Substitutions in a nanobody against a lipoprotein

Target lipoprotein sequence: MTRTTAAIALVGAAGLAVAPTSTFAAGNACDGVKVEVTEARKQEYAPLVASAMEHRIKPAQVKLETIMESGDWSAAYVSTPASDDGVMFFQAANGKKRFRDVWGGWADPSEKPELVAWARKLGAPADLARCFAETVTE

Starting nanobody, numbered sequentially along the chain: QVQLVEYGGGSVQAGGYLRLSCVASGSAFTYHGQGWYRQAPGKERELVASIQPNVRFSYADSVKGRFTISRDNAKNTVYLQMNSLKPEDTAVYYCAAYEEASKWELYWGQGTQVTVSS

The two are predicted to dock like this:
């Protein structure tokens, strides 16, 4: 708002809502990863989470805190009534997201290398694996 | 299979306190995460408090400052200290746990009734 030099867009001239957020992950651990949570993304992931659970739950019972995306991979930090909090990994293929695996709970910061290795062995891109490890160790 | 048994439920007047315990028994086990859930009549089961590796705690907003979760690893026991109890805390309280991060879905105890009267 107060950046008059960079945002030449005068309010009266453009009438544009200028605050498109290219939401990038905080810090170096999430460089290159799109980190966001919008209502549209929550509605997209809630049924995917519910269908991947062994216990039957309703999509409305799924709470999404954040979604991390890199390439055709994504990781959703979720809460459900049948599980701990956790991060569920998905991979898009042919326009459909497939559940790959989940990491439940939190971990100690000293476990970051093991968490990265786990996500990489699953097939996740290196940047997503690092962002995931930072997220579950904070 | 892990078996979880809750103790310490009962009836108490508003403003009172109770301490619940959850004792794990069965074959070899290592808890990765544990928690307390509750279900009031006509409501969905909700998380009350959880404890995870590295002594991380999470509490429902409605109980923050009043309830405390703790764990005694030597006794394989998780506690819920409930202070300043209110009638809206009336529910069946369930202990829940899981063994490994990749098997994050919960094992449940059978529940213990807590009744808080006005």
């Amino acid at each position: 708002m107060t950046r008059t030099t960079a945002a030449i867009a005068l309010v009266g001239a453009a009438g544009l809502a200028v605050a498109p957020t290219s939401t990038f992950a905080a810090g170096n651990a999430c460089d290159g990863v799109k980190v966001e949570v919008t209502e549209a993304r929550k509605q997209e992931y809630a049924p995917l989470v519910a269908s991947a659970m062994e216990h039957r739950i309703k999509p409305a019972q799924v709470k999404l805190e954040t979604i991390m995306e890199s390439g055709d991979w994504s990781a959703a930090y979720v809460s459900t009534p049948a599980s701990d909090d956790g991060v569920m990994f998905f991979q898009a293929a042919n326009g459909k997201k497939r559940f790959r695996d989940v990491w439940g709970g939190w971990a100690d910061p000293s476990e970051k290398p093991e968490l990265v290795a786990w996500a990489r062995k699953l097939g996740a891109p290196a940047d997503l694996a690092r962002c995931f490890a930072e997220t579950v160790t904070e | 299979q892990v078996q979880l048994v809750e103790y310490g439920g009962g009836s108490v007047q508003a403003g009172g306190y109770l301490r619940l315990s959850c004792v794990a028994s069965g074959s070899a086990f290592t808890y990765h995460g544990q928690g307390w859930y509750r279900q009031a009549p006509g409501k969905e089961r909700e998380l009350v408090a959880s404890i995870q590796p590295n002594v991380r705690f999470s509490y429902a907003d409605s109980v923050k400052g009043r309830f405390t979760i703790s764990r005694d690893n030597a006794k394989n026991t998780v506690y819920l200290q409930m202070n300043s109890l209110k009638p809206e805390d009336t529910a069946v309280y369930y202990c829940a746990a899981y063994e490994e991060a990749s098997k994050w879905e919960l094992y449940w105890g059978q529940g213990t009734q807590v009744t808080v009267s006005s």

All structures and outcomes here come from computed predictions of the interface, not from measurements.

Step 1. What happens when the starting nanobody, the first reference, changes proline 53 to glycine and arginine 56 to tryptophan in CDR2? Prediction: The variant scores far below the reference. Arg56 lies against target Trp106 and hydrogen-bonds to the backbone of target Glu138, while Pro53 has no consistent partner. The variant cannot be placed reliably on the target. Losing the arginine's bond or loosening the loop with glycine could each contribute.

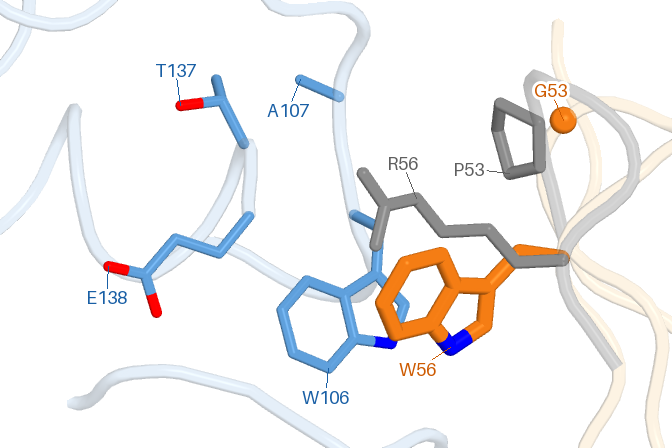
Proline 53 to glycine and arginine 56 to tryptophan are overlaid on the reference pose, with old side chains gray, new ones orange, and target Trp106 and Glu138 blue. Throughout, dashed lines are the polar contacts of just the one model drawn; the text counts only contacts that most of the models share.

Step 2. How does tryptophan 104 to isoleucine, in CDR3, fare? Prediction: It is predicted to weaken binding greatly. Trp104 nestles among target Met53, Val78, Met88, Val102, Gly104 and the stretch from Ser83 to Gly86, sharing a backbone hydrogen bond with Asp84. No dependable complex emerges with isoleucine, which is hydrophobic but probably too small to fill this space.

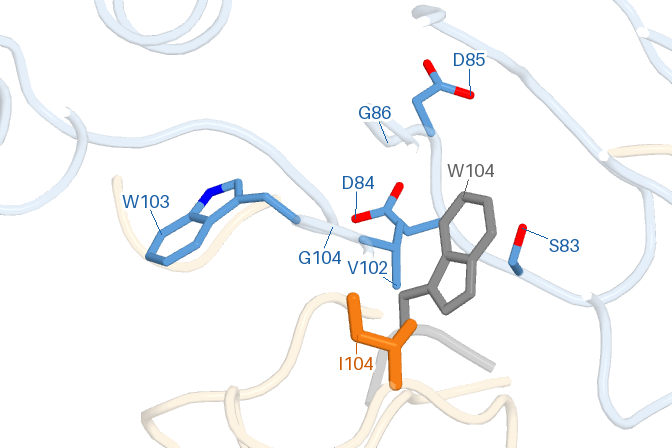
Tryptophan 104 to isoleucine is overlaid on the reference pose near target Asp84, Val102 and Gly104.

Step 3. What if proline 53 to isoleucine accompanies tryptophan 104 to isoleucine? Prediction: The pair ranks far worse than the reference. Pro53 has no stable target contact to lose, whereas Trp104 packs broadly, and the variant's placement is uncertain. The tryptophan substitution is damaging enough alone, and Ile53 does not rescue it.

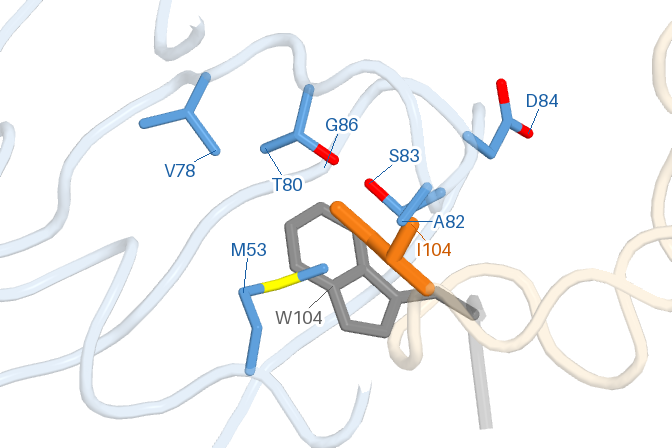
Tryptophan 104 to isoleucine appears on the reference pose beside target Met53, Val78 and Ser83.

Step 4. What follows from tyrosine 98 to serine in CDR3? Prediction: The nanobody is predicted to bind much more weakly. Tyr98 rests against target Asp84 and Gly104 and hydrogen-bonds to Asp84 and the Gly105 backbone. The serine variant has no convincing docked arrangement. Serine keeps a hydroxyl, but likely needs the missing ring's length to reach those partners.

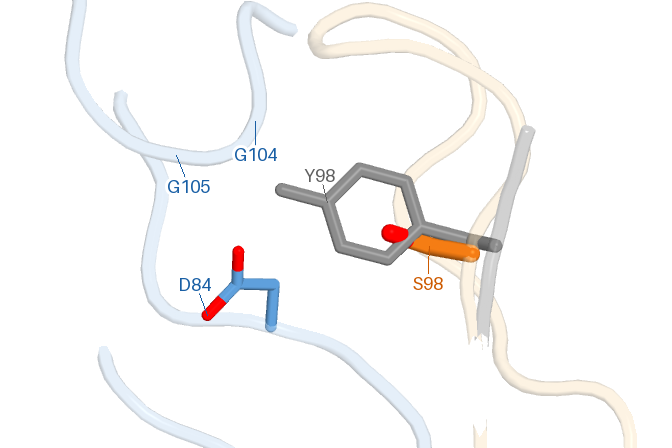
Tyrosine 98 to serine is superimposed on the reference pose with target Asp84, Gly104 and Gly105.

Step 5. Where does histidine 32 to tyrosine, in CDR1, rank? Prediction: It comes out about level with the reference and is not kept. His32 hydrogen-bonds to the backbone of target Gly104, while Tyr32 only grazes target Trp103, Gly104 and Trp106. That bond therefore seems dispensable, at least when another aromatic ring occupies the position.

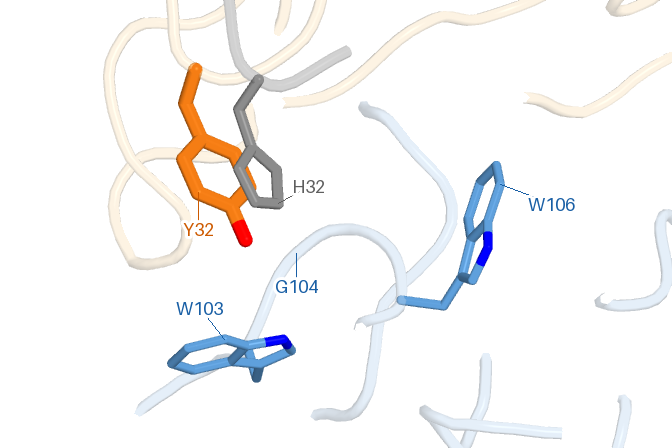
Histidine 32 to tyrosine is shown with target Trp103, Gly104 and Trp106.

Step 6. What does glutamate 105 to serine do in CDR3? Prediction: It scores far below the reference. Glu105 lies along target Met53 and Glu54, hydrogen-bonding to the backbones of Glu54 and His55 and to the His55 side chain. With serine, the binding geometry is unresolved. Removing the negative charge beside target Glu54 should ease repulsion, but the glutamate's reach and bonds apparently count for more.

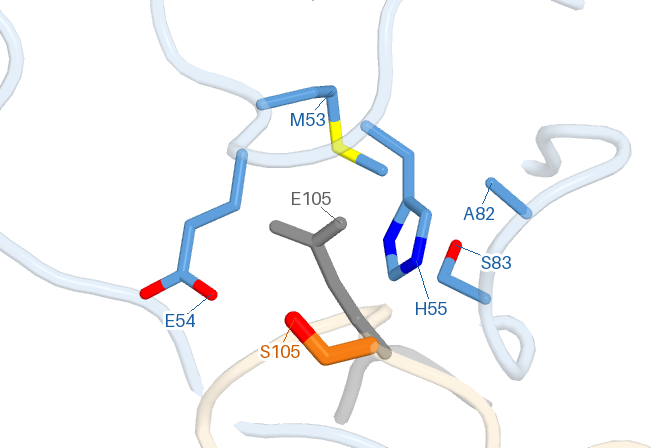
Glutamate 105 to serine is laid onto the reference pose near target Met53, Glu54 and His55.

Step 7. How do asparagine 54 to valine in CDR2 and glutamate 105 to aspartate in CDR3 fare together? Prediction: They are predicted to weaken binding sharply. Asn54 only brushes target Asp108 and Glu111, whereas Glu105 bonds to target Glu54 and His55. No trustworthy contacts can be read from the variant. Aspartate keeps the charge but may fall short of those partners, although the valine's effect cannot be separated out.

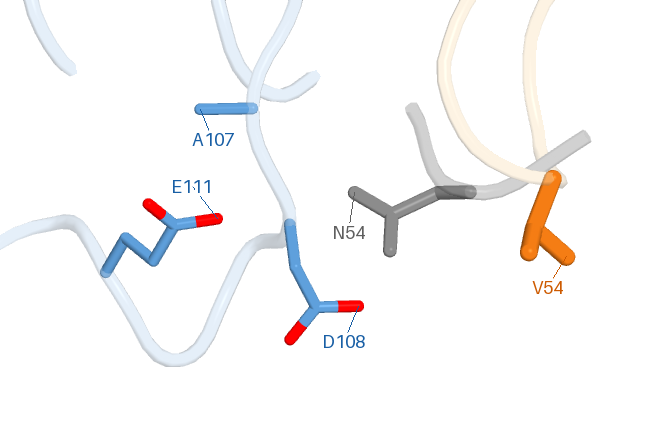
Asparagine 54 to valine appears on the reference pose with target Ala107, Asp108 and Glu111.

Step 8. What comes of proline 53 to leucine in CDR2 with leucine 106 to phenylalanine in CDR3? Prediction: This combination ranks far worse. Leu106 sits against target Ala82 and Ser83 and pairs its backbone with that of Ala82. The variant finds no reliable position. A bulkier ring may fit this target loop poorly, or losing proline may alter CDR2, and neither substitution is tested alone.

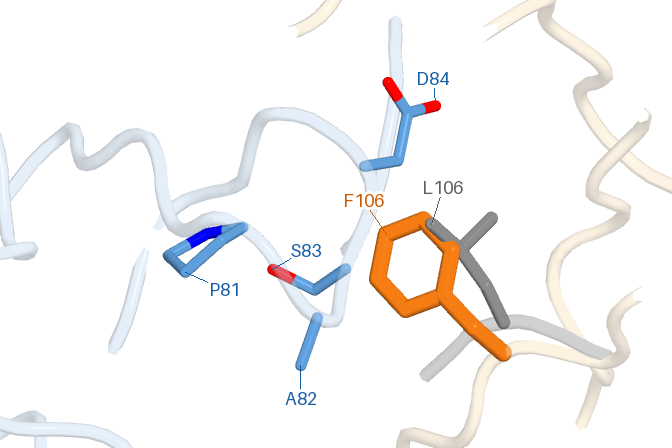
Leucine 106 to phenylalanine is overlaid on the reference pose beside target Ala82 and Ser83.

Step 9. How does glutamate 105 to tyrosine compare with the reference? Prediction: It scores below the reference. Glutamate's hydrogen bonds to target Glu54 and His55 have no clear replacement, since the modelled complex is uncertain. Tyrosine offers length and a hydroxyl, but probably cannot reproduce the way a carboxylate accepts bonds from this loop.

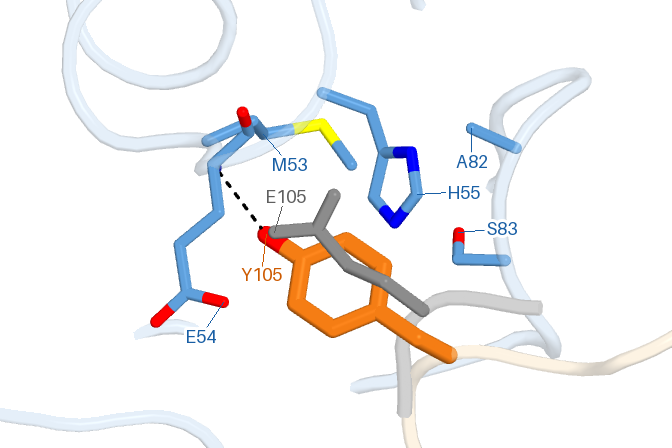
Glutamate 105 to tyrosine is shown beside target Met53, Glu54 and His55.

Step 10. What is the effect of arginine 56 to tyrosine? Prediction: Binding is predicted to be much weaker. Arg56 both leans on target Trp106 and bonds to the backbone of target Glu138, while the tyrosine variant cannot be docked with confidence. Together with the tryptophan tried in step 1, this suggests that a rigid ring is a poor substitute for a long, flexible hydrogen-bond donor here.

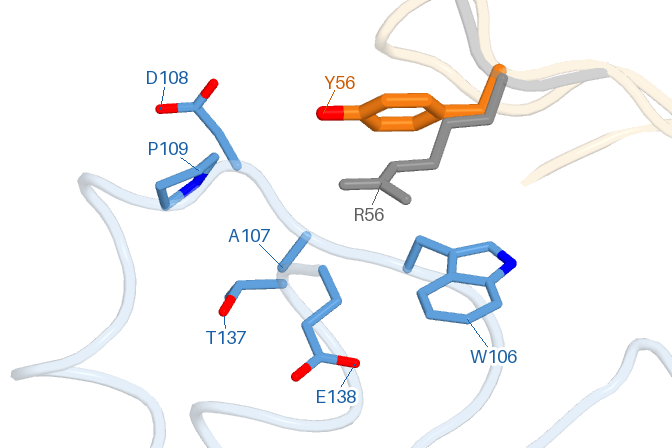
Arginine 56 to tyrosine is superimposed on the reference pose near target Trp106, Thr137 and Glu138.

Step 11. What happens with alanine 101 to proline and serine 102 to asparagine, both in CDR3? Prediction: The pair is predicted to strengthen binding, and this variant becomes the reference. Pro101 keeps alanine's packing against target Trp103 and its backbone bond with target Gly104, though it no longer packs against that glycine. Ser102 skims target Val102, and Asn102 also skims target Asp101. These contacts hardly explain the gain. Proline may stiffen the loop in a useful shape, but neither substitution can be credited alone.

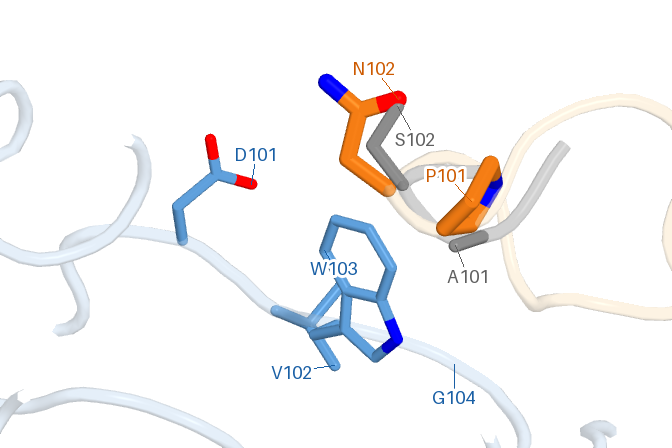
Alanine 101 to proline and serine 102 to asparagine are shown with target Asp101, Val102, Trp103 and Gly104.

Step 12. How does this reference respond to tryptophan 104 to leucine? Prediction: The variant ranks far worse. Tryptophan's broad contact with target Met53, Val78, Met88 and their neighbours gives way to an ill-defined complex. As with isoleucine, a greasy side chain seems insufficient without the size and flat face of the indole ring.

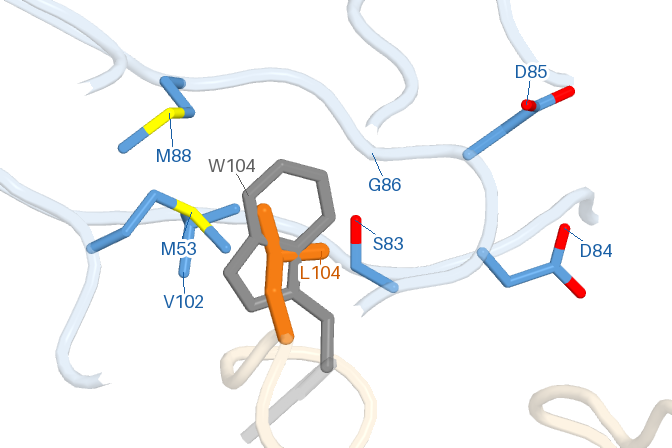
Tryptophan 104 to leucine is drawn among target Met53, Asp84, Met88 and Val102.

Step 13. What does serine 58 to glutamine do in CDR2? Prediction: It scores about the same as the reference, so serine stays. Ser58 rests on target Arg3, whereas Gln58 makes only glancing contact with target Trp106. Nanobody Leu47 also loses its packing against target Met1, so contacts with the start of the target chain appear to matter little.

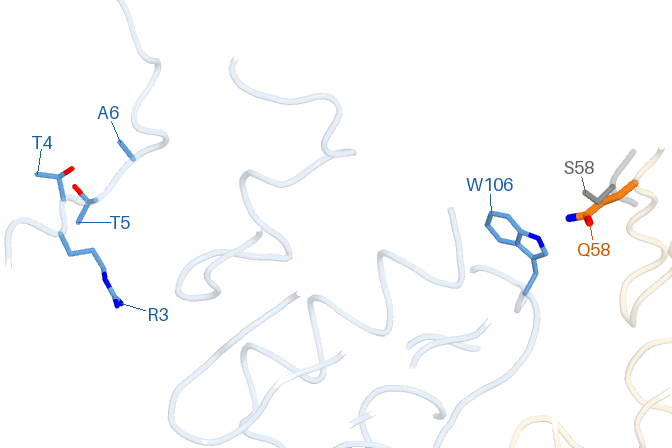
Serine 58 to glutamine is shown with target Arg3, Thr4 and Trp106.

Step 14. Where does histidine 32 to asparagine leave the design? Prediction: It lands far below the reference. His32 bonds to the backbone of target Gly104, but the asparagine variant has no credible placement despite its ability to hydrogen-bond. Because tyrosine is tolerated in the earlier reference, ring shape or bulk may matter more here than polarity.

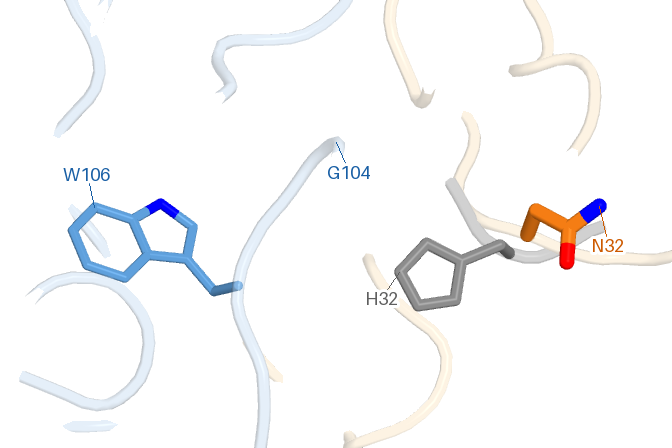
Histidine 32 to asparagine is laid onto the reference pose beside target Gly104 and Trp106.

Step 15. What follows from asparagine 102 to glutamine in CDR3? Prediction: The nanobody is predicted to bind much more tightly and becomes the new reference. Asn102 lightly touches target Asp101 and Val102, while Gln102 settles against Trp118 in a target helix. The extra methylene plausibly lets the side chain reach that aromatic surface. The gain comes despite lost hydrogen bonds between nanobody Gln52 and target Asp84, and between nanobody Tyr98 and the target Gly104 backbone.

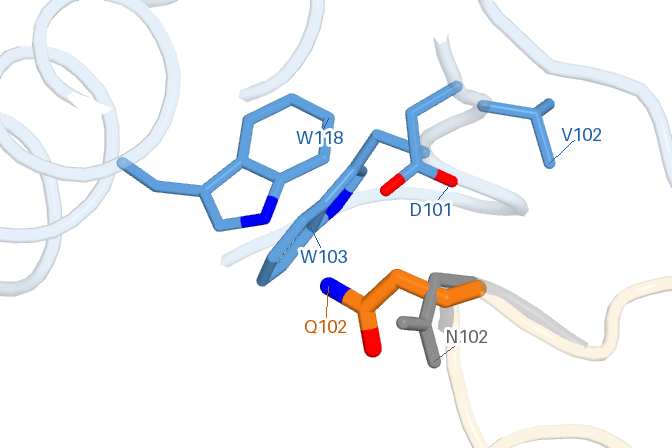
Asparagine 102 to glutamine is drawn with target Asp101, Val102 and Trp118.

Step 16. How do glutamate 105 to tyrosine and leucine 106 to aspartate fare together? Prediction: They rank far worse than the reference. The nanobody shifts, and Tyr105 lies against target Ser83 and Asp84, away from glutamate's former partners. Asp106 holds no lasting contact where leucine meets target Ala82 and Ser83, and nanobody Trp104 loses its backbone bond with target Asp84. Tyr105 is already unfavorable in step 9, and putting a charge in leucine's place may add to the cost.

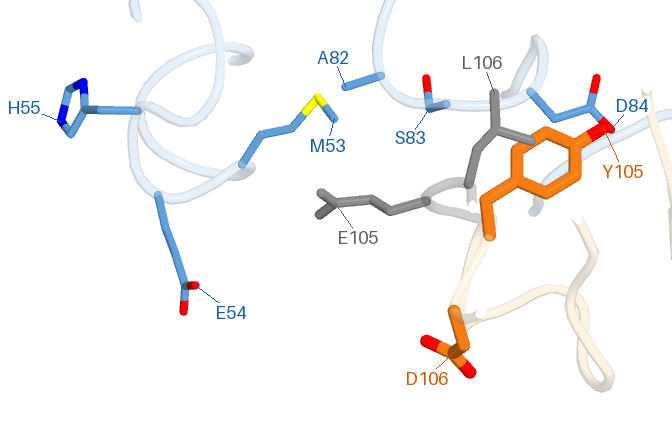
Glutamate 105 to tyrosine and leucine 106 to aspartate are shown with target Glu54, His55, Ala82, Ser83 and Asp84.

The best design overall comes from step 15 and ranks far better than the start. It carries alanine 101 to proline and serine 102 to glutamine, the latter by way of asparagine.

Final nanobody sequence: QVQLVEYGGGSVQAGGYLRLSCVASGSAFTYHGQGWYRQAPGKERELVASIQPNVRFSYADSVKGRFTISRDNAKNTVYLQMNSLKPEDTAVYYCAAYEEPQKWELYWGQGTQVTVSS

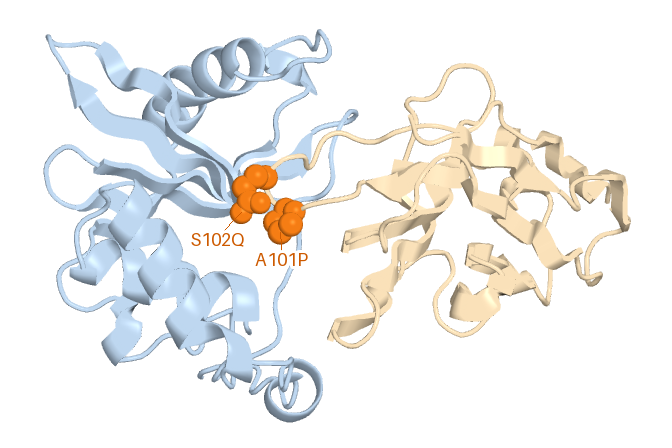
The whole final complex is shown with the target pale blue, the nanobody pale orange, and its substituted Pro101 and Gln102 side chains as orange spheres.

What does this target want from a binder? The predictions favor an interface led by CDR3. At its center is the large aromatic Trp104, set against target Met53, Val78, Met88 and the loop around Asp84. Around it, they favor Tyr98 for a ring and hydroxyl that reach target Asp84, and Glu105 for a long hydrogen-bond acceptor at target Glu54 and His55. Nonpolar Leu106 covers target Ala82 and Ser83, though it is only ever replaced alongside another residue. Gln102, long enough to meet target Trp118, gives the clearest gain, in a loop that already has Pro101 against target Trp103.

Outside CDR3, the predictions favor a ring at nanobody position 32 and a long, flexible donor in Arg56, which bonds to the target Glu138 backbone and joins nanobody Gln52 and Val55 around target Trp106. They disfavor smaller aliphatic residues at nanobody position 104, serine at 98, asparagine at 32, aromatic replacements at 56, and shorter or aromatic side chains at 105.